A minibinder against Clostridium CheW

The target was CheW from Clostridium, a coupling protein of bacterial chemotaxis, and the sequence used may represent one domain of it. The site was a stretch of strands flanked by loops, with a helix at one edge.

Target sequence: MKKVLTFYLGQTLFGIELDLVKEITRNIEYTSVFGAKNYIKGLMNLRGNIITIFDLSAIVGEECNKENIRTKCVVLKSNFEDSDNIGFLVDKTGEVIDVKEEDFCELPQNTGESKGKYISSVINLEKEFLRMLNLRRIYNIETLEGMNK

Starting 77-residue binder: MDEEVRRIIEAFLELLREHNPDLARRFERFVEDFARSPEGQESLARIAALMDEAFLRNPSPRQLRQIERTMDRLFGR

This is the structural model for those sequences.
Amino acid sequence: MKKVLTFYLGQTLFGIELDLVKEITRNIEYTSVFGAKNYIKGLMNLRGNIITIFDLSAIVGEECNKENIRTKCVVLKSNFEDSDNIGFLVDKTGEVIDVKEEDFCELPQNTGESKGKYISSVINLEKEFLRMLNLRRIYNIETLEGMNK
Amino acid sequence: MDEEVRRIIEAFLELLREHNPDLARRFERFVEDFARSPEGQESLARIAALMDEAFLRNPSPRQLRQIERTMDRLFGR
Repeated sequence: MKKVLTFYLGQTLFGIELDLVKEITRNIEYTSVFGAKNYIKGLMNLRGNIITIFDLSAIVGEECNKENIRTKCVVLKSNFEDSDNIGFLVDKTGEVIDVKEEDFCELPQNTGESKGKYISSVINLEKEFLRMLNLRRIYNIETLEGMNK
Repeated sequence: MDEEVRRIIEAFLELLREHNPDLARRFERFVEDFARSPEGQESLARIAALMDEAFLRNPSPRQLRQIERTMDRLFGR
């Protein structure tokens, strides 16, 4: 049994394990950086911590609403795998829900799609599908995308 | 480039040289590259403003690792 924070990018529902979330803030201001990787929105200063803001829509390959309607920033715990400070902007947050491991649907093997690369599982919530983010792969995005350099 | 921006960035570079000389050289190269264009200079001004909030002037060992990871994500491998 896991608690999952749900949120939207456009009309698509995503989830992340609540244990990996440090906080959710209405502060959506960030400083863009010329020449940064295309999946990076920029840097946010949150109470003395520099947070790298990822462009989650670009990472998961989702067409989404325009950036100016983002209302929240989800900030991840800095010590998930390698003491990393990452966050991303979302259109709105949904409810925190309880999800059983048995409700997870297996993703197809060997998918080449960017959506499948950064999505760990899909959960059927009867009225819609919940796409669970694969944070381990997102934290390693530069390694996984480095061959494109 | 604005003199105040230059001072802030130079102070940060001196701090990095004490803790992680390789990271300092990488950051210095980015500063030089960014100073060559108006867009880069604007980014430097925004980065300097972020750093002027003082929490990066004396970063902890944990914050130094986070700074290195941030540079890698922005520009490196």

The target's strands presented Leu43, Ile50, Thr52 and Phe54, with Val33 and Phe34 on a neighbouring loop and the acidic Asp84 and Glu142 nearby. The binder met this surface with its third and fourth helices. All structures and binding outcomes here were computed, not measured.

1. The first variant put serine in place of Asn20, arginine in place of Glu39 and phenylalanine in place of Leu50, a change predicted to be about neutral for binding. On helix 3, Phe50 kept the leucine's contacts with target Leu43, Asn45 and Ile50 and also reached Thr31 and Met44. Arg39 lay against target Phe34 as the glutamate had, and position 20 stayed clear of the interface. The broader contact brought no net gain, so the starting design remained the running best.

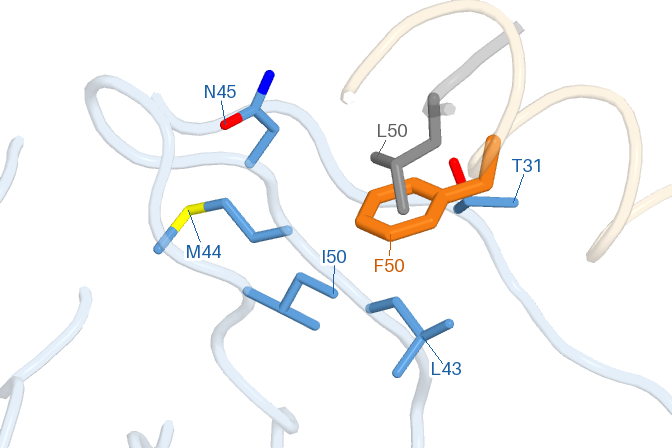
Phenylalanine (orange, new) in place of binder Leu50 (gray, old), with target Thr31, Leu43, Met44, Asn45 and Ile50 in blue. These views use one predicted model apiece and draw its polar contacts as dashes; the text counts only contacts that most of the models share.

2. For this binder, aspartate in place of Leu50, arginine in place of Phe55 and phenylalanine in place of Leu74 were predicted to hinder binding severely. No reliable complex emerged. Both leucines had covered hydrophobic surface, Leu74 lying against target Val33, Ile40 and Leu43, whereas Phe55 had only grazed the target. A carboxylate beside target Leu43 and Ile50 was a plausible culprit, since burying charge is costly.

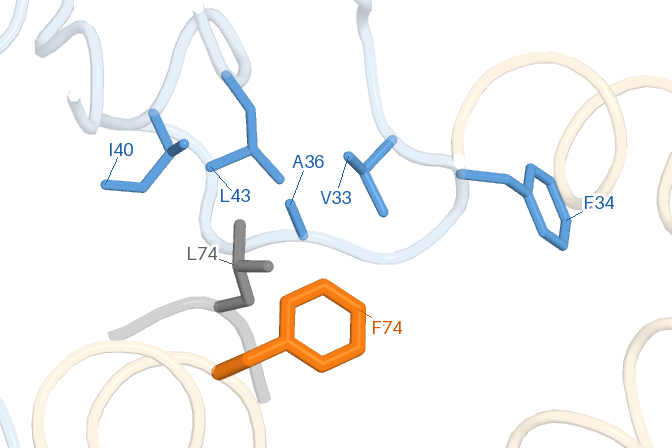
Phenylalanine in place of binder Leu74, laid onto the earlier pose near target Val33, Ile40 and Leu43.

3. Next came valine in place of Leu56, methionine in place of Arg65 and tryptophan in place of Arg69. Predicted affinity worsened. Arg69, on helix 4, had formed a salt bridge with target Asp84, while the tryptophan merely rested against Ser83. The other two positions had little or no contact, so the lost charge pair may explain the decline.

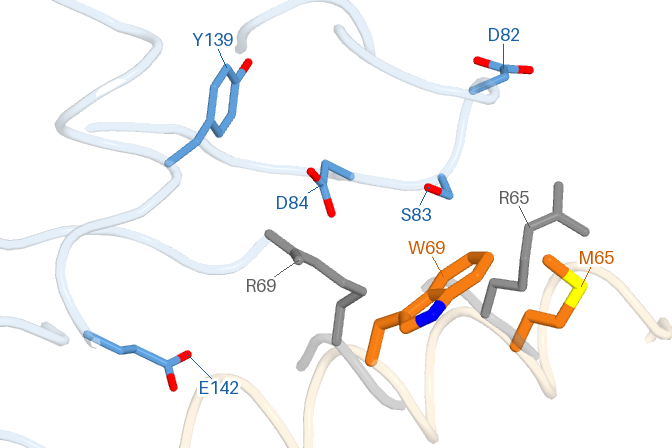
Tryptophan and methionine in place of binder Arg69 and Arg65, near target Asp82, Ser83, Asp84 and Glu142.

4. With tyrosine in place of Leu50, threonine in place of Gln66 and tryptophan in place of Gly76, the prediction was much looser binding. The binder could not be placed with confidence. Phenylalanine had fitted at 50, so tyrosine's extra hydroxyl may have been unwelcome, though the other swaps could equally have disturbed the interface margins near target Asn49 and Lys37.

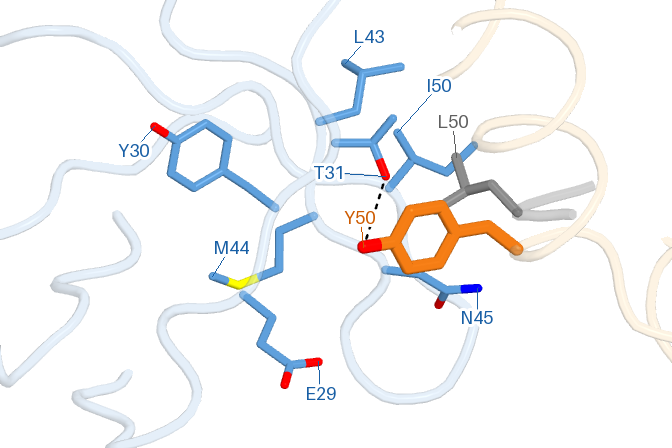
Tyrosine in place of binder Leu50, near target Thr31, Leu43, Asn45 and Ile50.

5. Leucine in place of Glu39, tryptophan in place of Ser43 and tyrosine in place of Glu53 together greatly impaired predicted binding. There was no dependable pose to inspect. Binder Ser43 had hydrogen-bonded to the backbone of target Phe34, with binder Glu39 against the same residue. An indole at such close quarters probably broke that bond and crowded the loop.

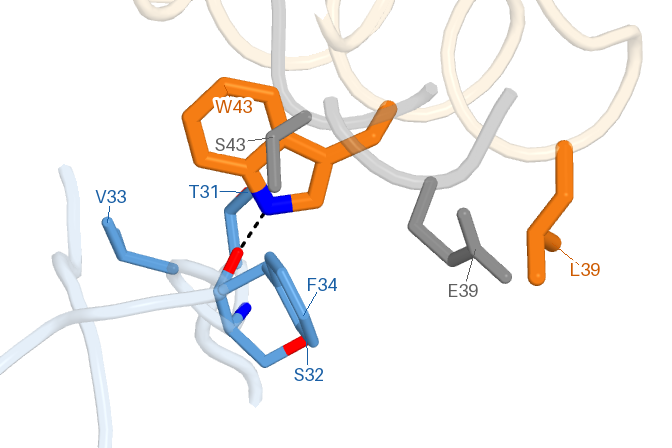
Tryptophan and leucine in place of binder Ser43 and Glu39, beside target Thr31, Ser32, Val33 and Phe34.

6. The change to glycine in place of Leu50, threonine in place of Arg73 and leucine in place of Phe75 was predicted to hurt binding badly. The model settled on no convincing arrangement. Arg73 had stretched across target Thr52, Phe54 and Ile86 and paired with Asp84 and Glu142, a reach threonine lacks. Glycine also stripped the hydrophobic side chain from position 50 and may have weakened its helix, so the blame could not be assigned.

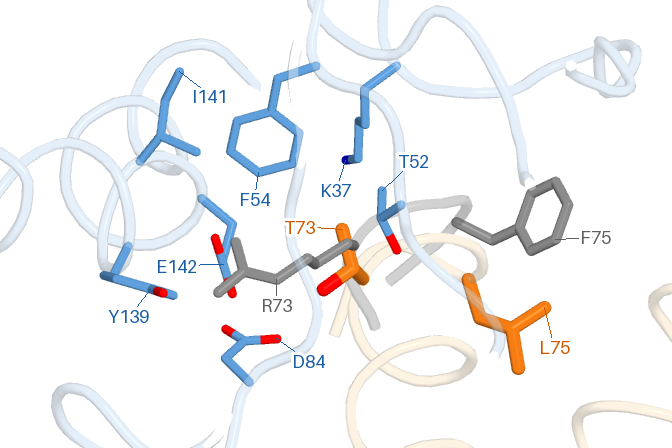
Threonine and leucine in place of binder Arg73 and Phe75, laid onto the earlier pose near target Lys37, Thr52, Phe54, Asp84 and Glu142.

7. For this binder, phenylalanine in place of Leu50, leucine in place of Asp52 and methionine in place of Gln63 were predicted to help binding greatly. Phe50 added target Met44 to the leucine's contacts. Where Gln63 had only brushed target Gly48, the methionine lay against Ile50, and binder Arg62 gained a hydrogen bond to target Asn49. Leu52 made no lasting contact. Since Phe50 had also appeared in the neutral first variant, the gain may have needed its companions, perhaps through fuller burial of target Ile50. This became the running best.

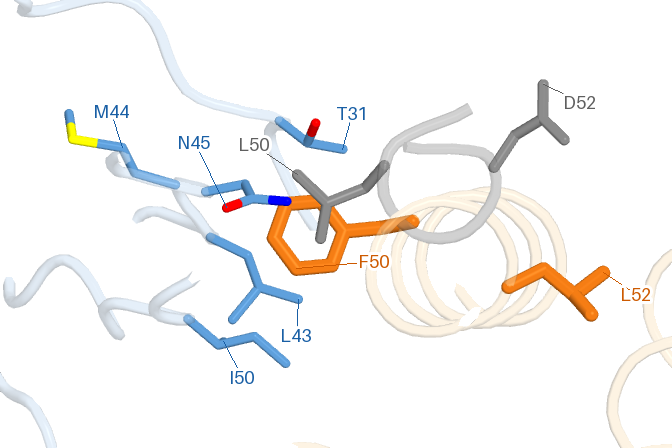
Phenylalanine and leucine in place of binder Leu50 and Asp52, with target Thr31, Leu43, Met44, Asn45 and Ile50.

8. The next variant carried aspartate in place of Ile47, phenylalanine in place of Arg73 and glutamine in place of Leu74. Predicted affinity fell steeply, and no trustworthy complex was found. Ile47 had covered target Val33, and Leu74 had covered Ile40 and Leu43. Making both polar, while removing the salt bridges of Arg73, probably left too little to hold the helices down.

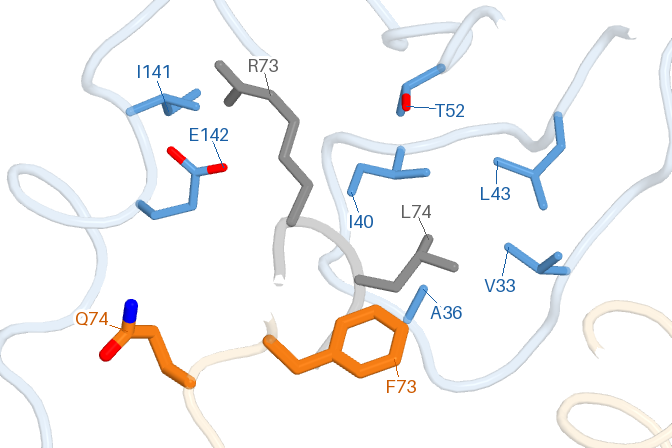
Phenylalanine and glutamine in place of binder Arg73 and Leu74, laid onto the earlier pose near target Ile40, Leu43, Thr52 and Glu142.

9. Introducing tyrosine in place of Ile47, isoleucine in place of Phe50 and methionine in place of Leu74 gave looser predicted binding. Met74 kept the leucine's contacts and added target Val33, while Tyr47 moved from Val33 to Leu43. The binder's new isoleucine touched only target Thr31, abandoning the strand surface that Phe50 had covered. That looked the likeliest cost, suggesting that shape mattered as well as hydrophobicity.

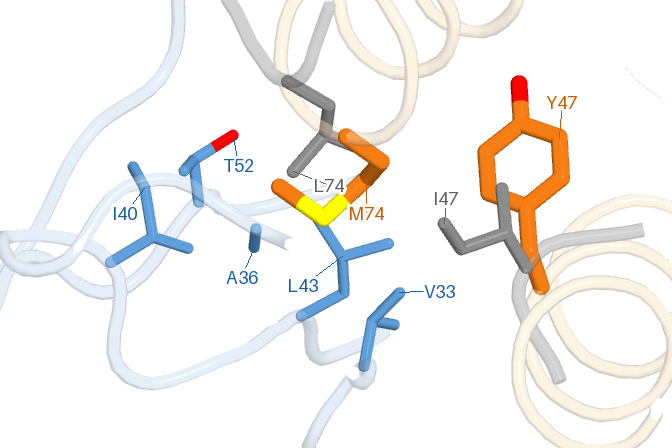
Methionine and tyrosine in place of binder Leu74 and Ile47, near target Val33, Ile40 and Leu43.

10. Leucine in place of Met63, with lysine in place of both Arg73 and Leu74, sharply impaired predicted binding. The binder's position became uncertain. Lysine preserved the charge at 73, though without arginine's broad hydrogen-bonding head. The more suspect swap was at 74, which would have brought a charge against target Ile40 and Leu43.

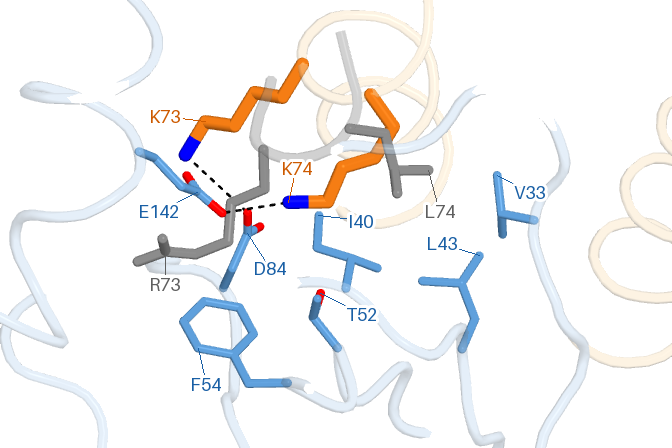
Lysines in place of binder Arg73 and Leu74, near target Ile40, Leu43, Phe54, Asp84 and Glu142.

11. The change to leucine in place of Ile9, histidine in place of Phe34 and leucine in place of Ala54 was about neutral for predicted binding. Leu54 extended the alanine's contact with target Ile50 to Asn45 and Gly48, while His34 lost the phenylalanine's contact with target Gly35. Position 9 lay away from the site. There was evidently room at 54, but the running best stood.

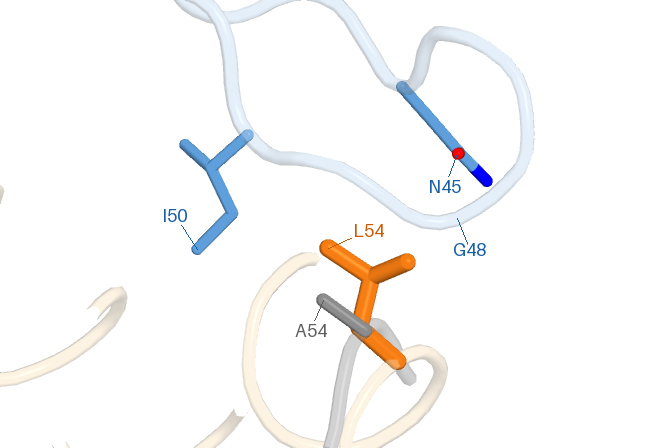
Leucine in place of binder Ala54, beside target Asn45, Gly48 and Ile50.

12. For this binder, isoleucine in place of Phe34, asparagine in place of Arg73 and methionine in place of Phe75 were predicted to be roughly binding-neutral. Asn73 replaced the arginine's whole network with a hydrogen bond to target Asp84. Ile34 lost touch with the target, Met75 stayed marginal, and the backbone of binder Leu74 gained a hydrogen bond to target Ala36. The contacts did not explain why so much loss was tolerated. The swaps were not kept.

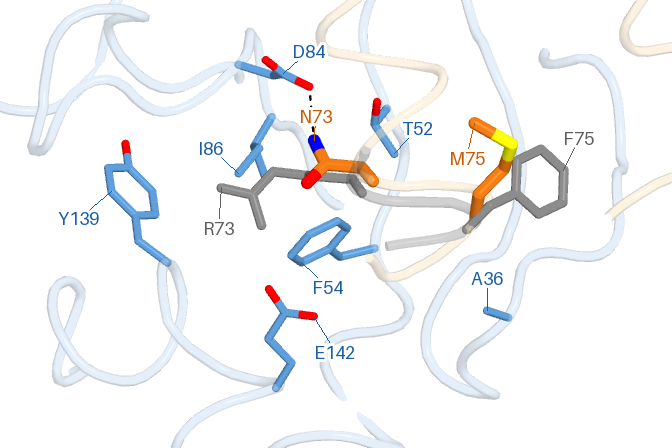
Asparagine and methionine in place of binder Arg73 and Phe75, near target Ala36, Thr52, Phe54, Asp84 and Glu142.

13. Then came valine in place of Ile47, phenylalanine in place of Arg62 and tyrosine in place of Phe75. Predicted affinity improved. Val47 still met target Val33, and Tyr75 remained peripheral. Phe62 gave up the arginine's hydrogen bond to target Asn49 and lay against Asp82 and Ser83. Binder Met63 now also reached target Gly48, and binder Gln66 hydrogen-bonded to the Gly48 backbone. Helix 4 may have seated more snugly, and all three swaps passed into the running best.

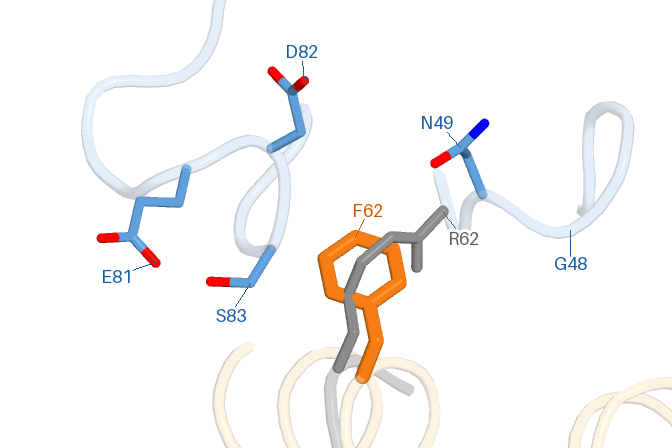
Phenylalanine in place of binder Arg62, near target Gly48, Asn49, Asp82 and Ser83.

14. With arginine in place of Glu39, valine in place of Gly40 and arginine in place of Phe62, predicted binding was looser. Arg39 and Val40 both touched target Phe34. Arg62 regained its bond to target Asn49 and formed a salt bridge with Asp82, but binder Gln66 lost its bond to the target's Gly48 backbone. This supported a preference for the ring at 62, although the other swaps may have contributed.

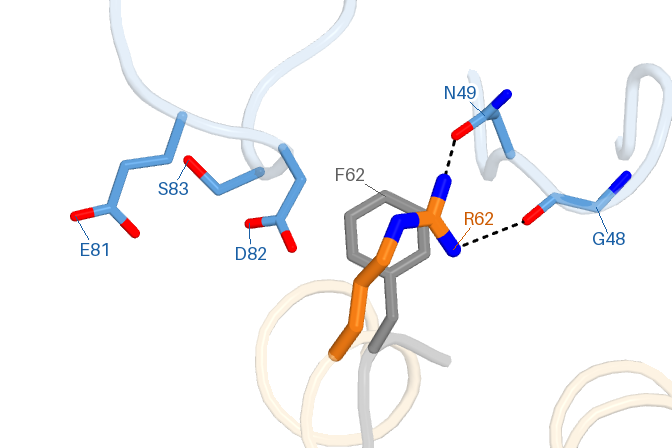
Arginine in place of binder Phe62, near target Gly48, Asn49, Asp82 and Ser83.

15. Glutamine in place of Phe34, tryptophan in place of Glu42 and asparagine in place of Arg73 severely impaired predicted binding. The binder shifted on the site. Trp42 lost the glutamate's contact with target Phe34, Gln34 stayed marginal, and Asn73 only skimmed the surface, without the Asp84 bond seen in variant 12. Asparagine's adequacy thus seemed to depend on the rest of the binder.

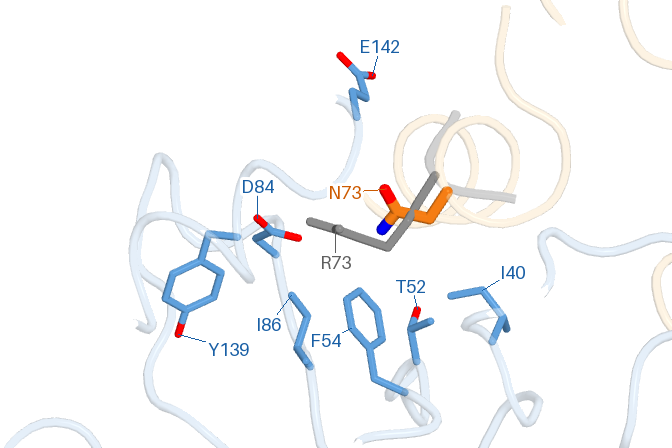
Asparagine in place of binder Arg73, near target Ile40, Thr52, Phe54, Asp84 and Glu142.

16. The change to valine in place of Phe50, histidine in place of Arg69 and asparagine in place of Arg73 was predicted to hurt binding greatly. No credible pose resulted. Valine probably covered too little of target Leu43 and Ile50, echoing isoleucine in variant 9, and both arginines facing target Asp84 went at the same time.

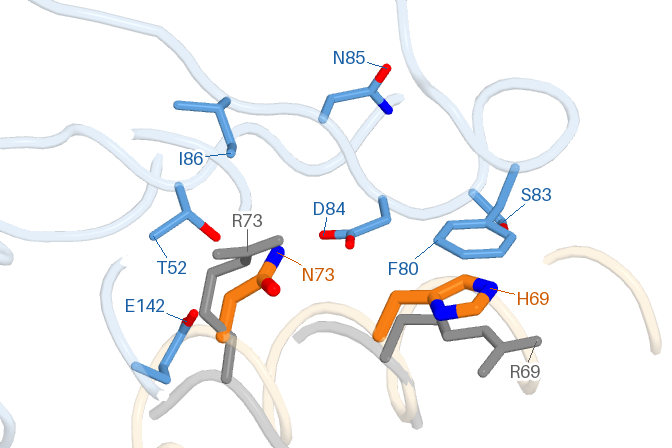
Asparagine and histidine in place of binder Arg73 and Arg69, laid onto the earlier pose near target Ser83, Asp84 and Glu142.

17. For this binder, aspartate in place of Val47, alanine in place of Gln66 and glutamine in place of Gly76 were predicted to hinder binding severely. The complex could not be modelled reliably. Alanine could not reproduce the hydrogen bonds from Gln66 to the backbone of target Gly48 and Ile50. As in variant 8, aspartate at 47 would have faced the nonpolar target Val33, and either problem might have sufficed.

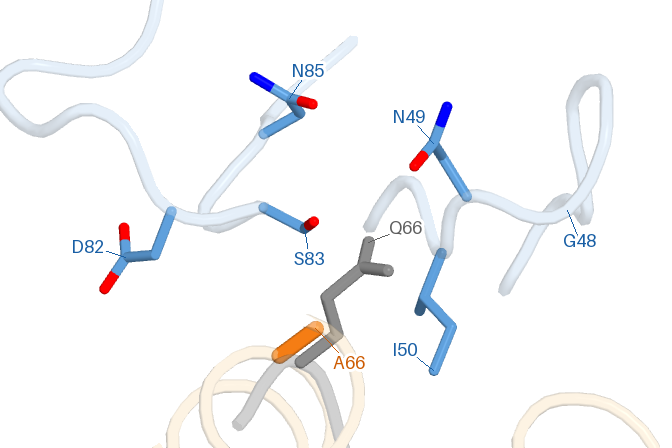
Alanine in place of binder Gln66, near target Gly48, Asn49, Ile50 and Ser83.

18. This variant had aspartate in place of Glu42, leucine in place of Arg73 and threonine in place of Gly76. Predicted affinity worsened. Leu73 still lay on target Thr52 and Phe54 but lost the salt bridges to Asp84 and Glu142. The shorter Asp42 no longer reached target Phe34, and Thr76 lacked the glycine's backbone hydrogen bond to target Lys37. These losses probably added up.

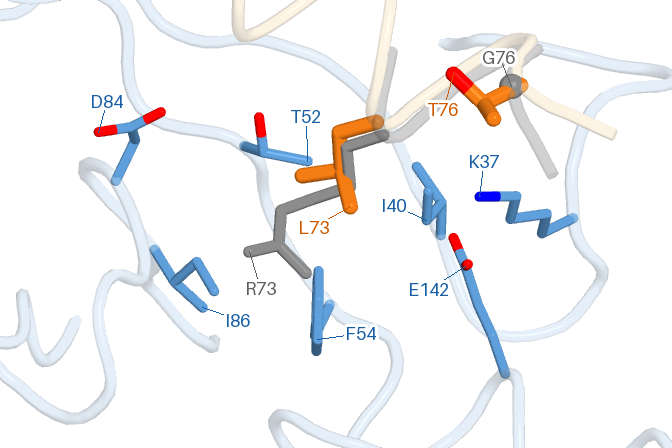
Leucine and threonine in place of binder Arg73 and Gly76, near target Lys37, Thr52, Phe54, Asp84 and Glu142.

The best design overall was variant 13, which carried Val47, Phe50, Leu52, Phe62, Met63 and Tyr75. It was predicted to bind far better than the start, with a confidently modelled interface.

Final sequence: MDEEVRRIIEAFLELLREHNPDLARRFERFVEDFARSPEGQESLARVAAFMLEAFLRNPSPFMLRQIERTMDRLYGR

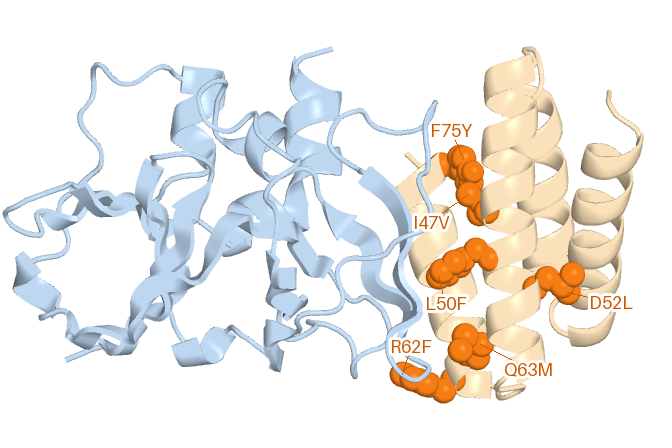
The final complex, with the target pale blue, the binder pale orange and the side chains that differ from the start as orange spheres.

Because the swaps came in groups, the lessons for single positions were inferences. Against this target, the predictions favored a hydrophobic centre: phenylalanine at binder position 50 over target Leu43 and Ile50, methionine at 63 beside Ile50, valine or isoleucine at 47 against Val33, and leucine at 74 against Ile40 and Leu43. Around it they favored a ring at 62 by target Asp82 and Ser83, glutamine at 66 for the target's backbone, a small serine at 43 by target Phe34, and glycine at 76 by target Lys37. Arginines at 69 and 73 suited the acidic edge, although asparagine at 73 was tolerated once. They disfavored charged or polar side chains at 47, 50 and 74, small or beta-branched residues at 50, and tryptophan at 42 or 43 beside the target's Phe34 loop.